# A nanobody against a KTSC domain-containing protein

The starting design is a 118-residue nanobody (VHH) that sits against helices and neighboring loops of a KTSC domain-containing protein from Enterobacterales.

Target sequence: MKRHDINSSSLFRSAGFDPTSGVLELEYRNGTCRRWLAVPAHTYQGFCAALDQDAFFRESIDNRFFSMYQKSDA

Starting design: EVKLVESGGGLVQPGGSLRLSCAASGFTFSLFSMGWYRQTPGKQRDLVADIQPTGFIRYGDSVKGRFTISRDNTKNTVYLQMNSLKPEDTAVYYCAAKDIYLRGGIYWGQGTQVTVSS

In silico complex, binder last:
């Protein structure tokens, strides 16, 4: 999944989302990647628009969808 | 360019109320998330409230039930109604704006002082 850089998050360095499959991928700043499944497009849009993306993640994404860890691309 | 101007700060007694305003220009206001942060000396800025273009609203835990954020897209203005004020609400309050794109940064106002003291 192609990811794009995040400049305003202390937790994450990049994010990618596939709106067809509902797969969200977040890369932590330590290089660890996680995916969340069946994420609605409006949830991803809310994450992008959030002034505090870390807090949005904790409240609206983490533990709300099935998730898994991925190998780092680097 | 992007300009955020806060007003409405001041001195108020505990239990009192204030309403902050932030007039915005230099961007398409209806496409930005708007919010309020506050900062006390020696500490990081804390989120007080934000409101997204979709109407999604989020509050910091210490202000839930006491503060209300709203926006008026026809006046390019975001508001913070602060009720039941406590001394711990004393801080500089900053208006913030972020576009809806992942790569977008945060634009800040200059801040307005709120002091809650008898």
């Amino acid at each position: 999944m192609k990811r794009h850089d995040i400049n305003s998050s202390s937790l994450f360095r990049s994010a990618g989302f596939d709106p067809t499959s509902g797969v969200l991928e977040l890369e932590y700043r330590n290089g660890t990647c996680r995916r969340w499944l069946a994420v609605p497009a409006h949830t991803y849009q809310g994450f992008c628009a959030a002034l505090d993306q870390d807090a949005f993640f904790r409240e609206s994404i983490d533990n709300r969808f099935f998730s898994m860890y991925q190998k780092s691309d680097a | 360019e992007v300009k955020l101007v806060e007003s409405g700060g001041g001195l108020v007694q505990p239990g009192g109320s204030l309403r902050l305003s932030c007039a915005a220009s230099g961007f398409t206001f209806s496409l930005f998330s708007m919010g309020w942060y506050r900062q006390t000396p020696g500490k990081q800025r804390d989120l007080v409230a934000d409101i997204q273009p979709t109407g999604f609203i989020r509050y910091g835990d210490s202000v839930k039930g006491r503060f209300t954020i709203s926006r008026d897209n026809t006046k390019n203005t975001v508001y913070l109604q602060m009720n039941s004020l406590k001394p711990e609400d004393t801080a500089v309050y900053y208006c913030a704006a972020k576009d809806i794109y992942l790569r977008g940064g945060i634009y800040w106002g200059q801040g307005t002082q709120v002091t809650v003291s008898s």

Numbering is sequential along each chain, with no antibody scheme, and residues belong to the binder unless marked as the target's. Y37, D50, K98 and I106 gather around target L51, while S33, Q52 and I100 meet target A49. In CDR2, F56 and R58 lie against a helical stretch, and in CDR3, L102 reaches toward the target's N-terminal loop.

Every structure here is a prediction, and every binding outcome is inferred from those predictions rather than measured. Each variant is made from the best design so far, called the incumbent, and compared with it.

## CDR2 and the base of CDR3

Problem: What happens when R58L in CDR2 is combined with K98W in CDR3?

Solution: Predicted affinity is lower. In the incumbent, R58 rests on target A55 and forms a salt bridge with target E59, while K98 hydrogen-bonds to the backbone of target C48 and lies against target L51. The variant has no reliable pose, and this pair alone cannot show which edit is responsible.

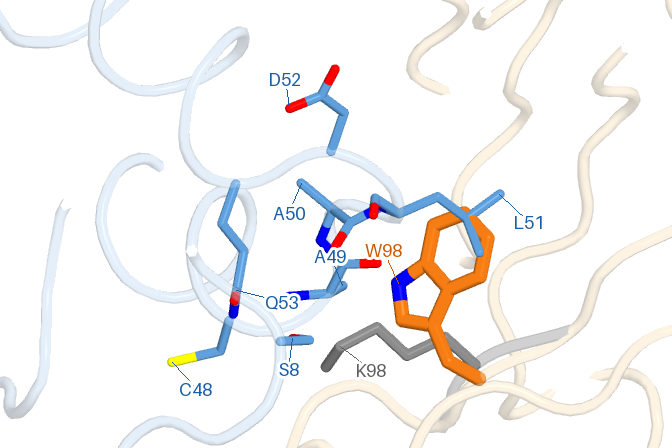
K98W is overlaid on the earlier pose near target C48, A49 and L51, with the old side chain gray, the new one orange and target residues blue. In every panel, a dashed line is a polar contact in that particular model; a bond that most other predictions lack is treated as absent in the text.

Problem: How does F56Q in CDR2 fare?

Solution: It is expected to hurt. The binder's F56 packs against the target's F56, and the glutamine variant cannot be placed with confidence. A flexible polar amide is probably a poor substitute in a contact between aromatic rings.

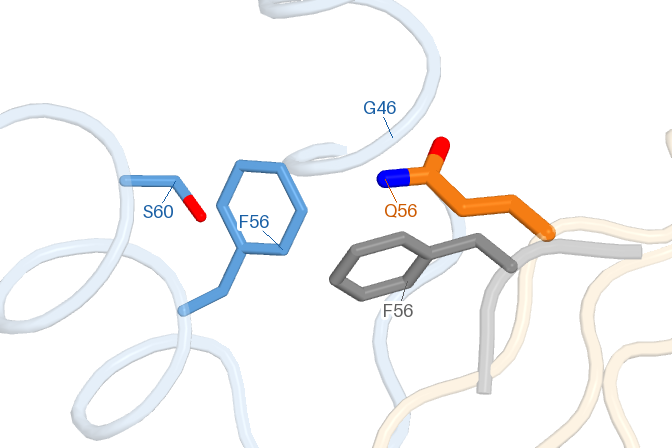
F56Q is shown with target G46, F56 and S60.

Problem: What does A96K do at the base of CDR3?

Solution: Predicted binding is reduced. A96 only grazes target L51. No dependable pose emerges for the variant, but a long, charged lysine plausibly fits badly beside that hydrophobic side chain.

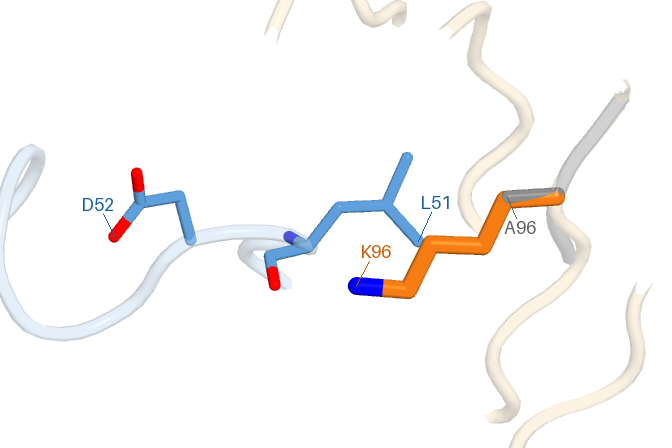
A96K is overlaid on the earlier pose beside target L51 and D52.

Problem: What follows from pairing F56V with K98E?

Solution: The pair is computed to be unfavorable, and its placement is uncertain. Valine removes the ring that meets target F56. Glutamate cannot donate a hydrogen bond as lysine presumably does to the backbone of target C48. Either loss could matter.

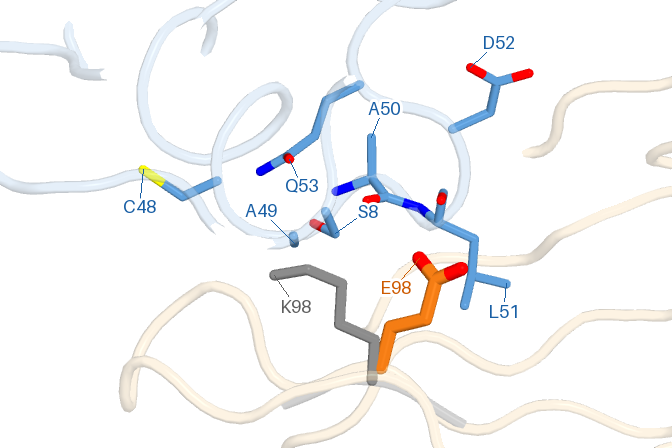
K98E is overlaid on the earlier pose near target C48, L51 and D52.

Problem: How do K98L and R103N, both in CDR3, perform together?

Solution: Predicted affinity is lower, so the starting design remains the incumbent. Leucine keeps hydrocarbon bulk but lacks a side-chain donor for target C48, while R103 only brushes target H4, D5 and N7. With no trustworthy pose, the two effects cannot be separated here.

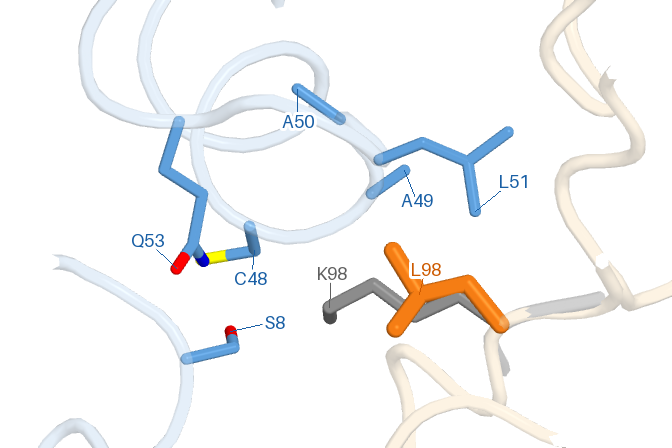
K98L is overlaid on the earlier pose near target C48, A50 and L51.

## Along the CDR3 loop

Problem: What does R103N do by itself?

Solution: Predicted binding is improved, and R103N is carried forward. In place of arginine's glancing contacts, asparagine hydrogen-bonds to the backbone of target D5, and the L102 backbone gains a bond to target Q53. A short polar side chain seems to suit this close approach to the target's loop. The result also points to K98L as the harmful half of the preceding pair.

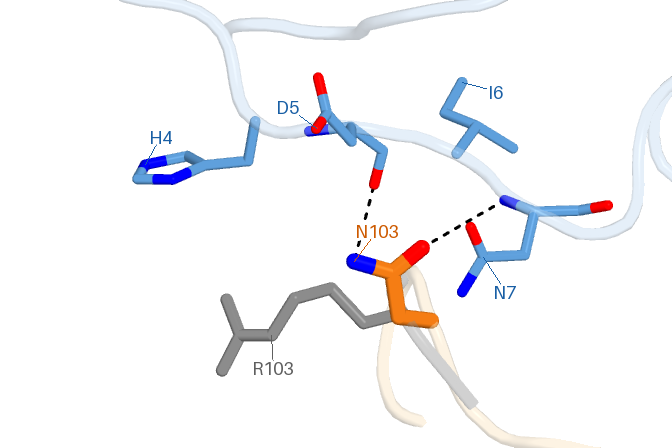
R103N is shown with target H4, D5, I6 and N7.

Problem: What is the effect of A97L with Y101F?

Solution: Predicted affinity is much lower. A97 has only marginal contact with target L51, as Y101 does with target C48, and the variant finds no convincing pose. Such light contacts do not explain so large a drop, though extra bulk at the loop's base might disturb its shape.

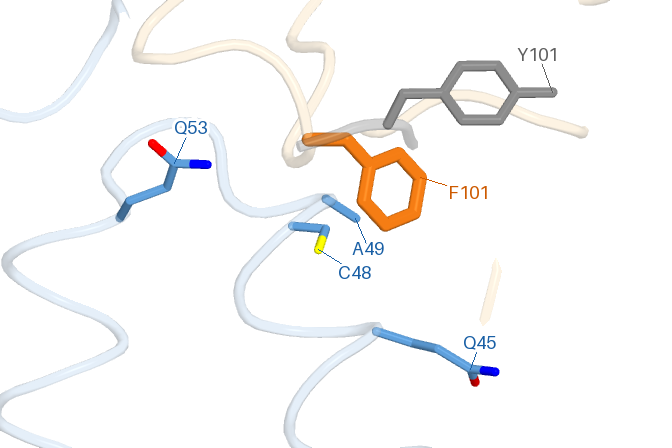
Y101F is overlaid on the earlier pose near target Q45, C48, A49 and Q53.

Problem: How does D99S with N103G compare with the incumbent?

Solution: Predicted binding is essentially unchanged, and neither edit is kept. Position 99 stays at the fringe, near target C48. G103 uses its own backbone to hydrogen-bond with target D5 and N7, while L102 loses its packing against target A15 and F47 and its bond to target Q53. The gains and losses may cancel.

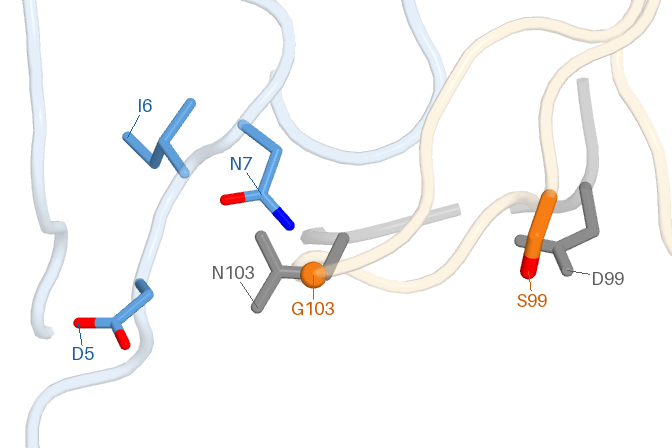
N103G and D99S are shown with target D5, I6 and N7.

Problem: What comes of L102F?

Solution: It is computed to be strongly unfavorable. L102 nestles among target H4, I6, A15, F47 and C48, with its backbone bonded to target Q53. Phenylalanine is also hydrophobic, yet yields no credible pose, which suggests that its rigid ring is the wrong size or shape for this niche.

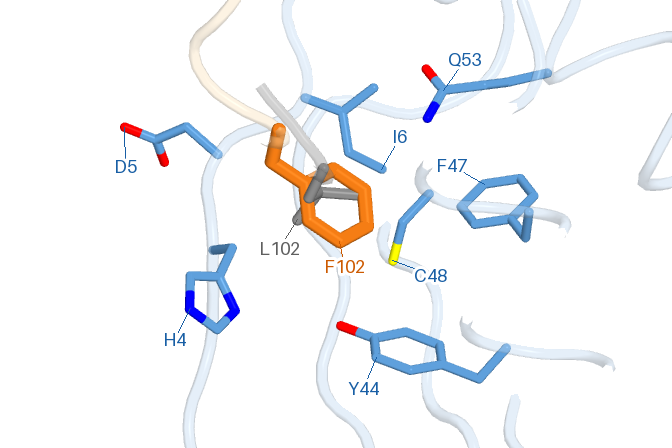
L102F is shown with target H4, I6, F47, C48 and Q53.

## CDR1 and CDR3

Problem: What happens when S33T in CDR1 accompanies Y101I in CDR3?

Solution: Predicted affinity is higher, and both edits join the incumbent. T33 keeps serine's hydrogen bond to the backbone of target A49 and adds packing against target L51, plausibly through its extra methyl group. Y37 and L47 also gain packing on that leucine, and D50 gains a bond to its backbone. I101, like the tyrosine before it, only skims target C48. The contacts make S33T an attractive explanation, but neither edit is tested alone.

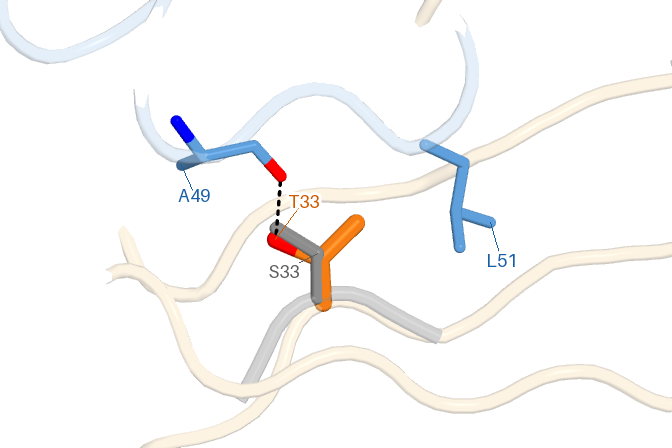
S33T is shown with target A49 and L51.

Problem: What does T33L do at the same CDR1 position?

Solution: Predicted binding is sharply reduced, with no well-defined pose. Serine and threonine both offer a hydroxyl to the backbone of target A49. Leucine has none, and may also be too large for the space beside target L51.

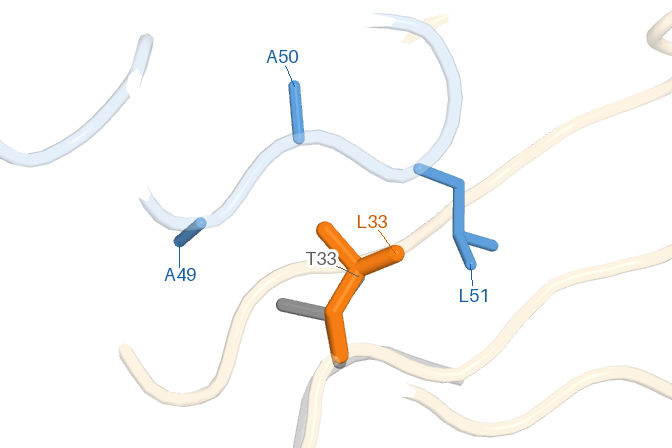
T33L is overlaid on the earlier pose beside target A49, A50 and L51.

Problem: How does K98F fare in CDR3?

Solution: It is expected to hurt badly. K98 now lies along target A49, A50 and L51 while bonding to the backbone of target C48. Like every other variant that replaces it, this one cannot be placed reliably. Lysine's slender chain and terminal donor appear to do two jobs that a ring cannot combine.

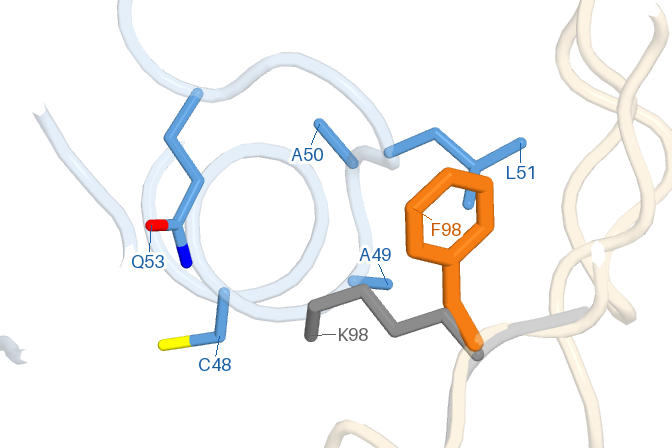
K98F is overlaid on the earlier pose near target C48, A49, A50 and L51.

Problem: What is the result of I100Y, further along the loop?

Solution: Predicted affinity is far lower. I100 makes a compact nonpolar contact with target A49. A longer aromatic side chain with a polar tip may not fit there, although no dependable pose is available to confirm this.

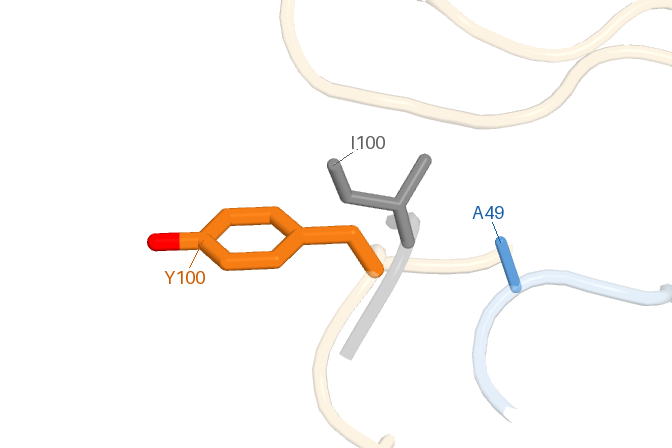
I100Y is shown with target A49.

Problem: How does the design respond to L102T?

Solution: The edit is computed to be very unfavorable, and the pose becomes uncertain. In this incumbent, L102 contacts target I6, F47 and C48, and the shorter, more polar threonine probably cannot fill that space. Together with L102F, this suggests a need for both hydrophobicity and a particular shape.

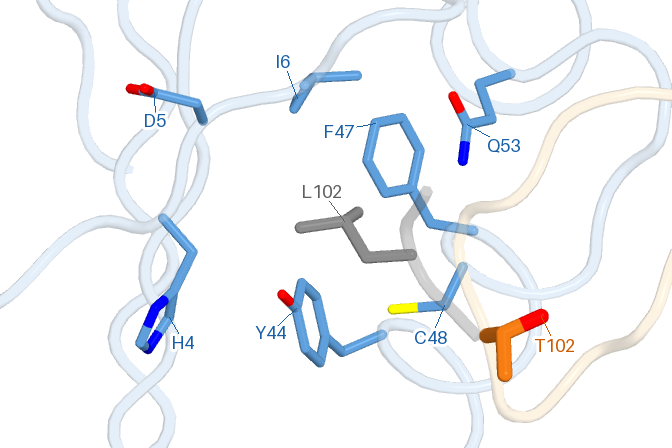
L102T is overlaid on the earlier pose near target I6, F47 and C48.

## CDR2 and the tip of CDR3

Problem: What does Q52N in CDR2 do?

Solution: Predicted binding is greatly reduced. Q52 hydrogen-bonds to the backbone of target G46 and rests against target G46 and A49. Asparagine carries the same amide on a chain one carbon shorter, so lost reach is a reasonable inference, though the variant's placement is unresolved.

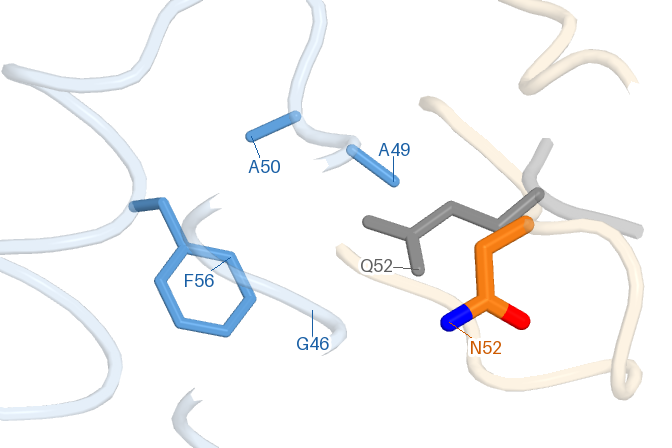
Q52N is shown with target G46, A49, A50 and F56.

Problem: What happens when N103R restores the original CDR3 residue?

Solution: Predicted affinity is much lower. N103 now bonds to the backbone of both target D5 and N7, where arginine made only slight contact. Since glycine is tolerated alongside D99S, compactness may matter as much as the amide. The contacts do not explain why arginine allows a pose in the starting design but no reliable one here.

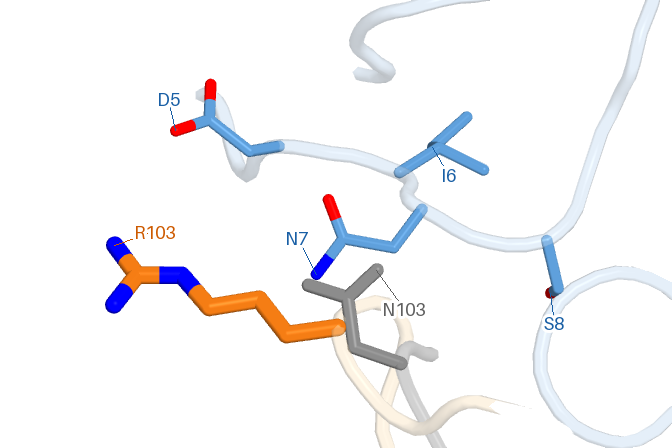
N103R is shown with target D5, I6, N7 and S8.

Problem: How does R58L in CDR2 fare alone?

Solution: It is expected to help, and it is carried forward. Leucine keeps the packing against target A55 and E59 while giving up the salt bridge, and L47 loses its contact with target L51. These changes do not readily explain a gain, though a compact nonpolar side chain may sit better on this helix. K98W now looks the likelier cause of the first variant's decline, allowing for the different background.

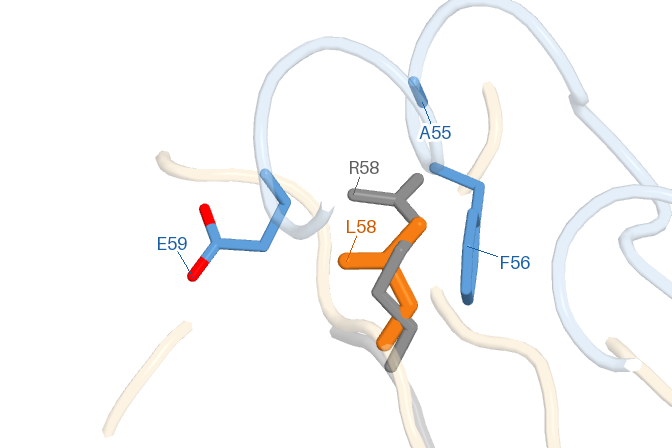
R58L is shown with target A55, F56 and E59.

Problem: What is the effect of Q52R?

Solution: The edit is computed to be highly unfavorable. It replaces the glutamine that fits against target G46 and A49 with a longer, charged side chain, and no convincing pose results. With the shorter asparagine also disfavored, the site seems to call for glutamine's length and perhaps its neutrality.

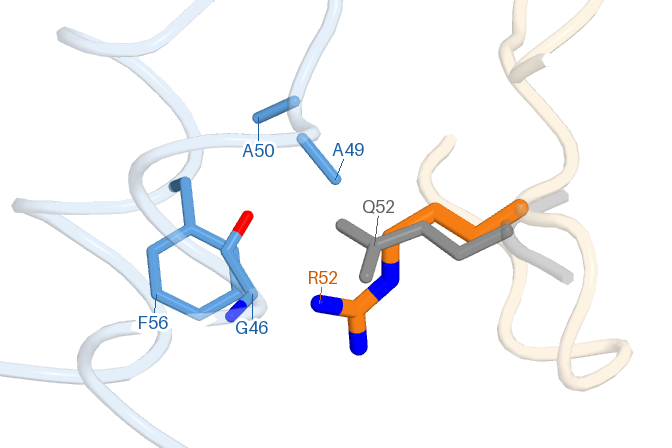
Q52R is shown with target G46, A49, A50 and F56.

## What this target wants from a binder

The best design overall carries S33T, R58L, Y101I and R103N. Its predicted binding is much improved over the start, and its interface is modelled with moderate confidence.

Final design: EVKLVESGGGLVQPGGSLRLSCAASGFTFSLFTMGWYRQTPGKQRDLVADIQPTGFILYGDSVKGRFTISRDNTKNTVYLQMNSLKPEDTAVYYCAAKDIILNGGIYWGQGTQVTVSS

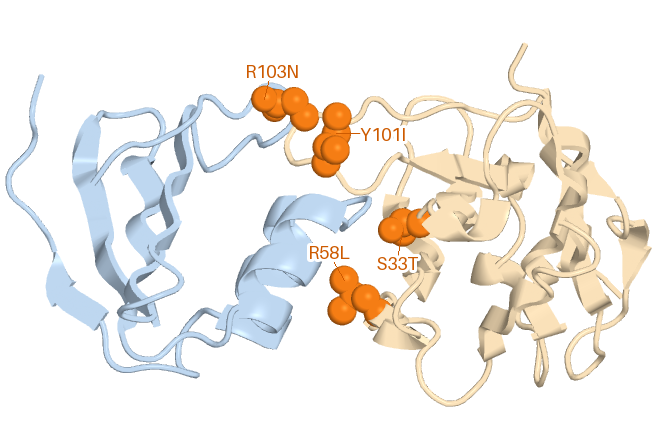
The final complex is shown with the target pale blue, the binder pale orange and the side chains that differ from the start as orange spheres.

The predictions favor a binder that surrounds target L51 and hydrogen-bonds to the nearby backbone. T33, Y37, D50, A96, K98 and I106 enclose that leucine. Backbone bonds run from a small hydroxyl side chain at 33 to target A49, from glutamine at 52 to target G46, from lysine at 98 to target C48, and from Y37 and D50 to target L51.

Around this center, the models prefer closely fitted hydrophobic groups: phenylalanine at 56 against target F56, leucine at 58 against target A55 and E59, isoleucine at 100 against target A49, and leucine at 102 among target I6, F47 and C48. Position 58 needs no charge, and in the final model K64 forms a salt bridge with target E59. At 103, a compact residue that can bond with target D5 and N7 is favored.

The predictions argue against replacing K98, putting large side chains at 33, 96 or 100, removing the ring at 56, or changing size in either direction at 52 or 102.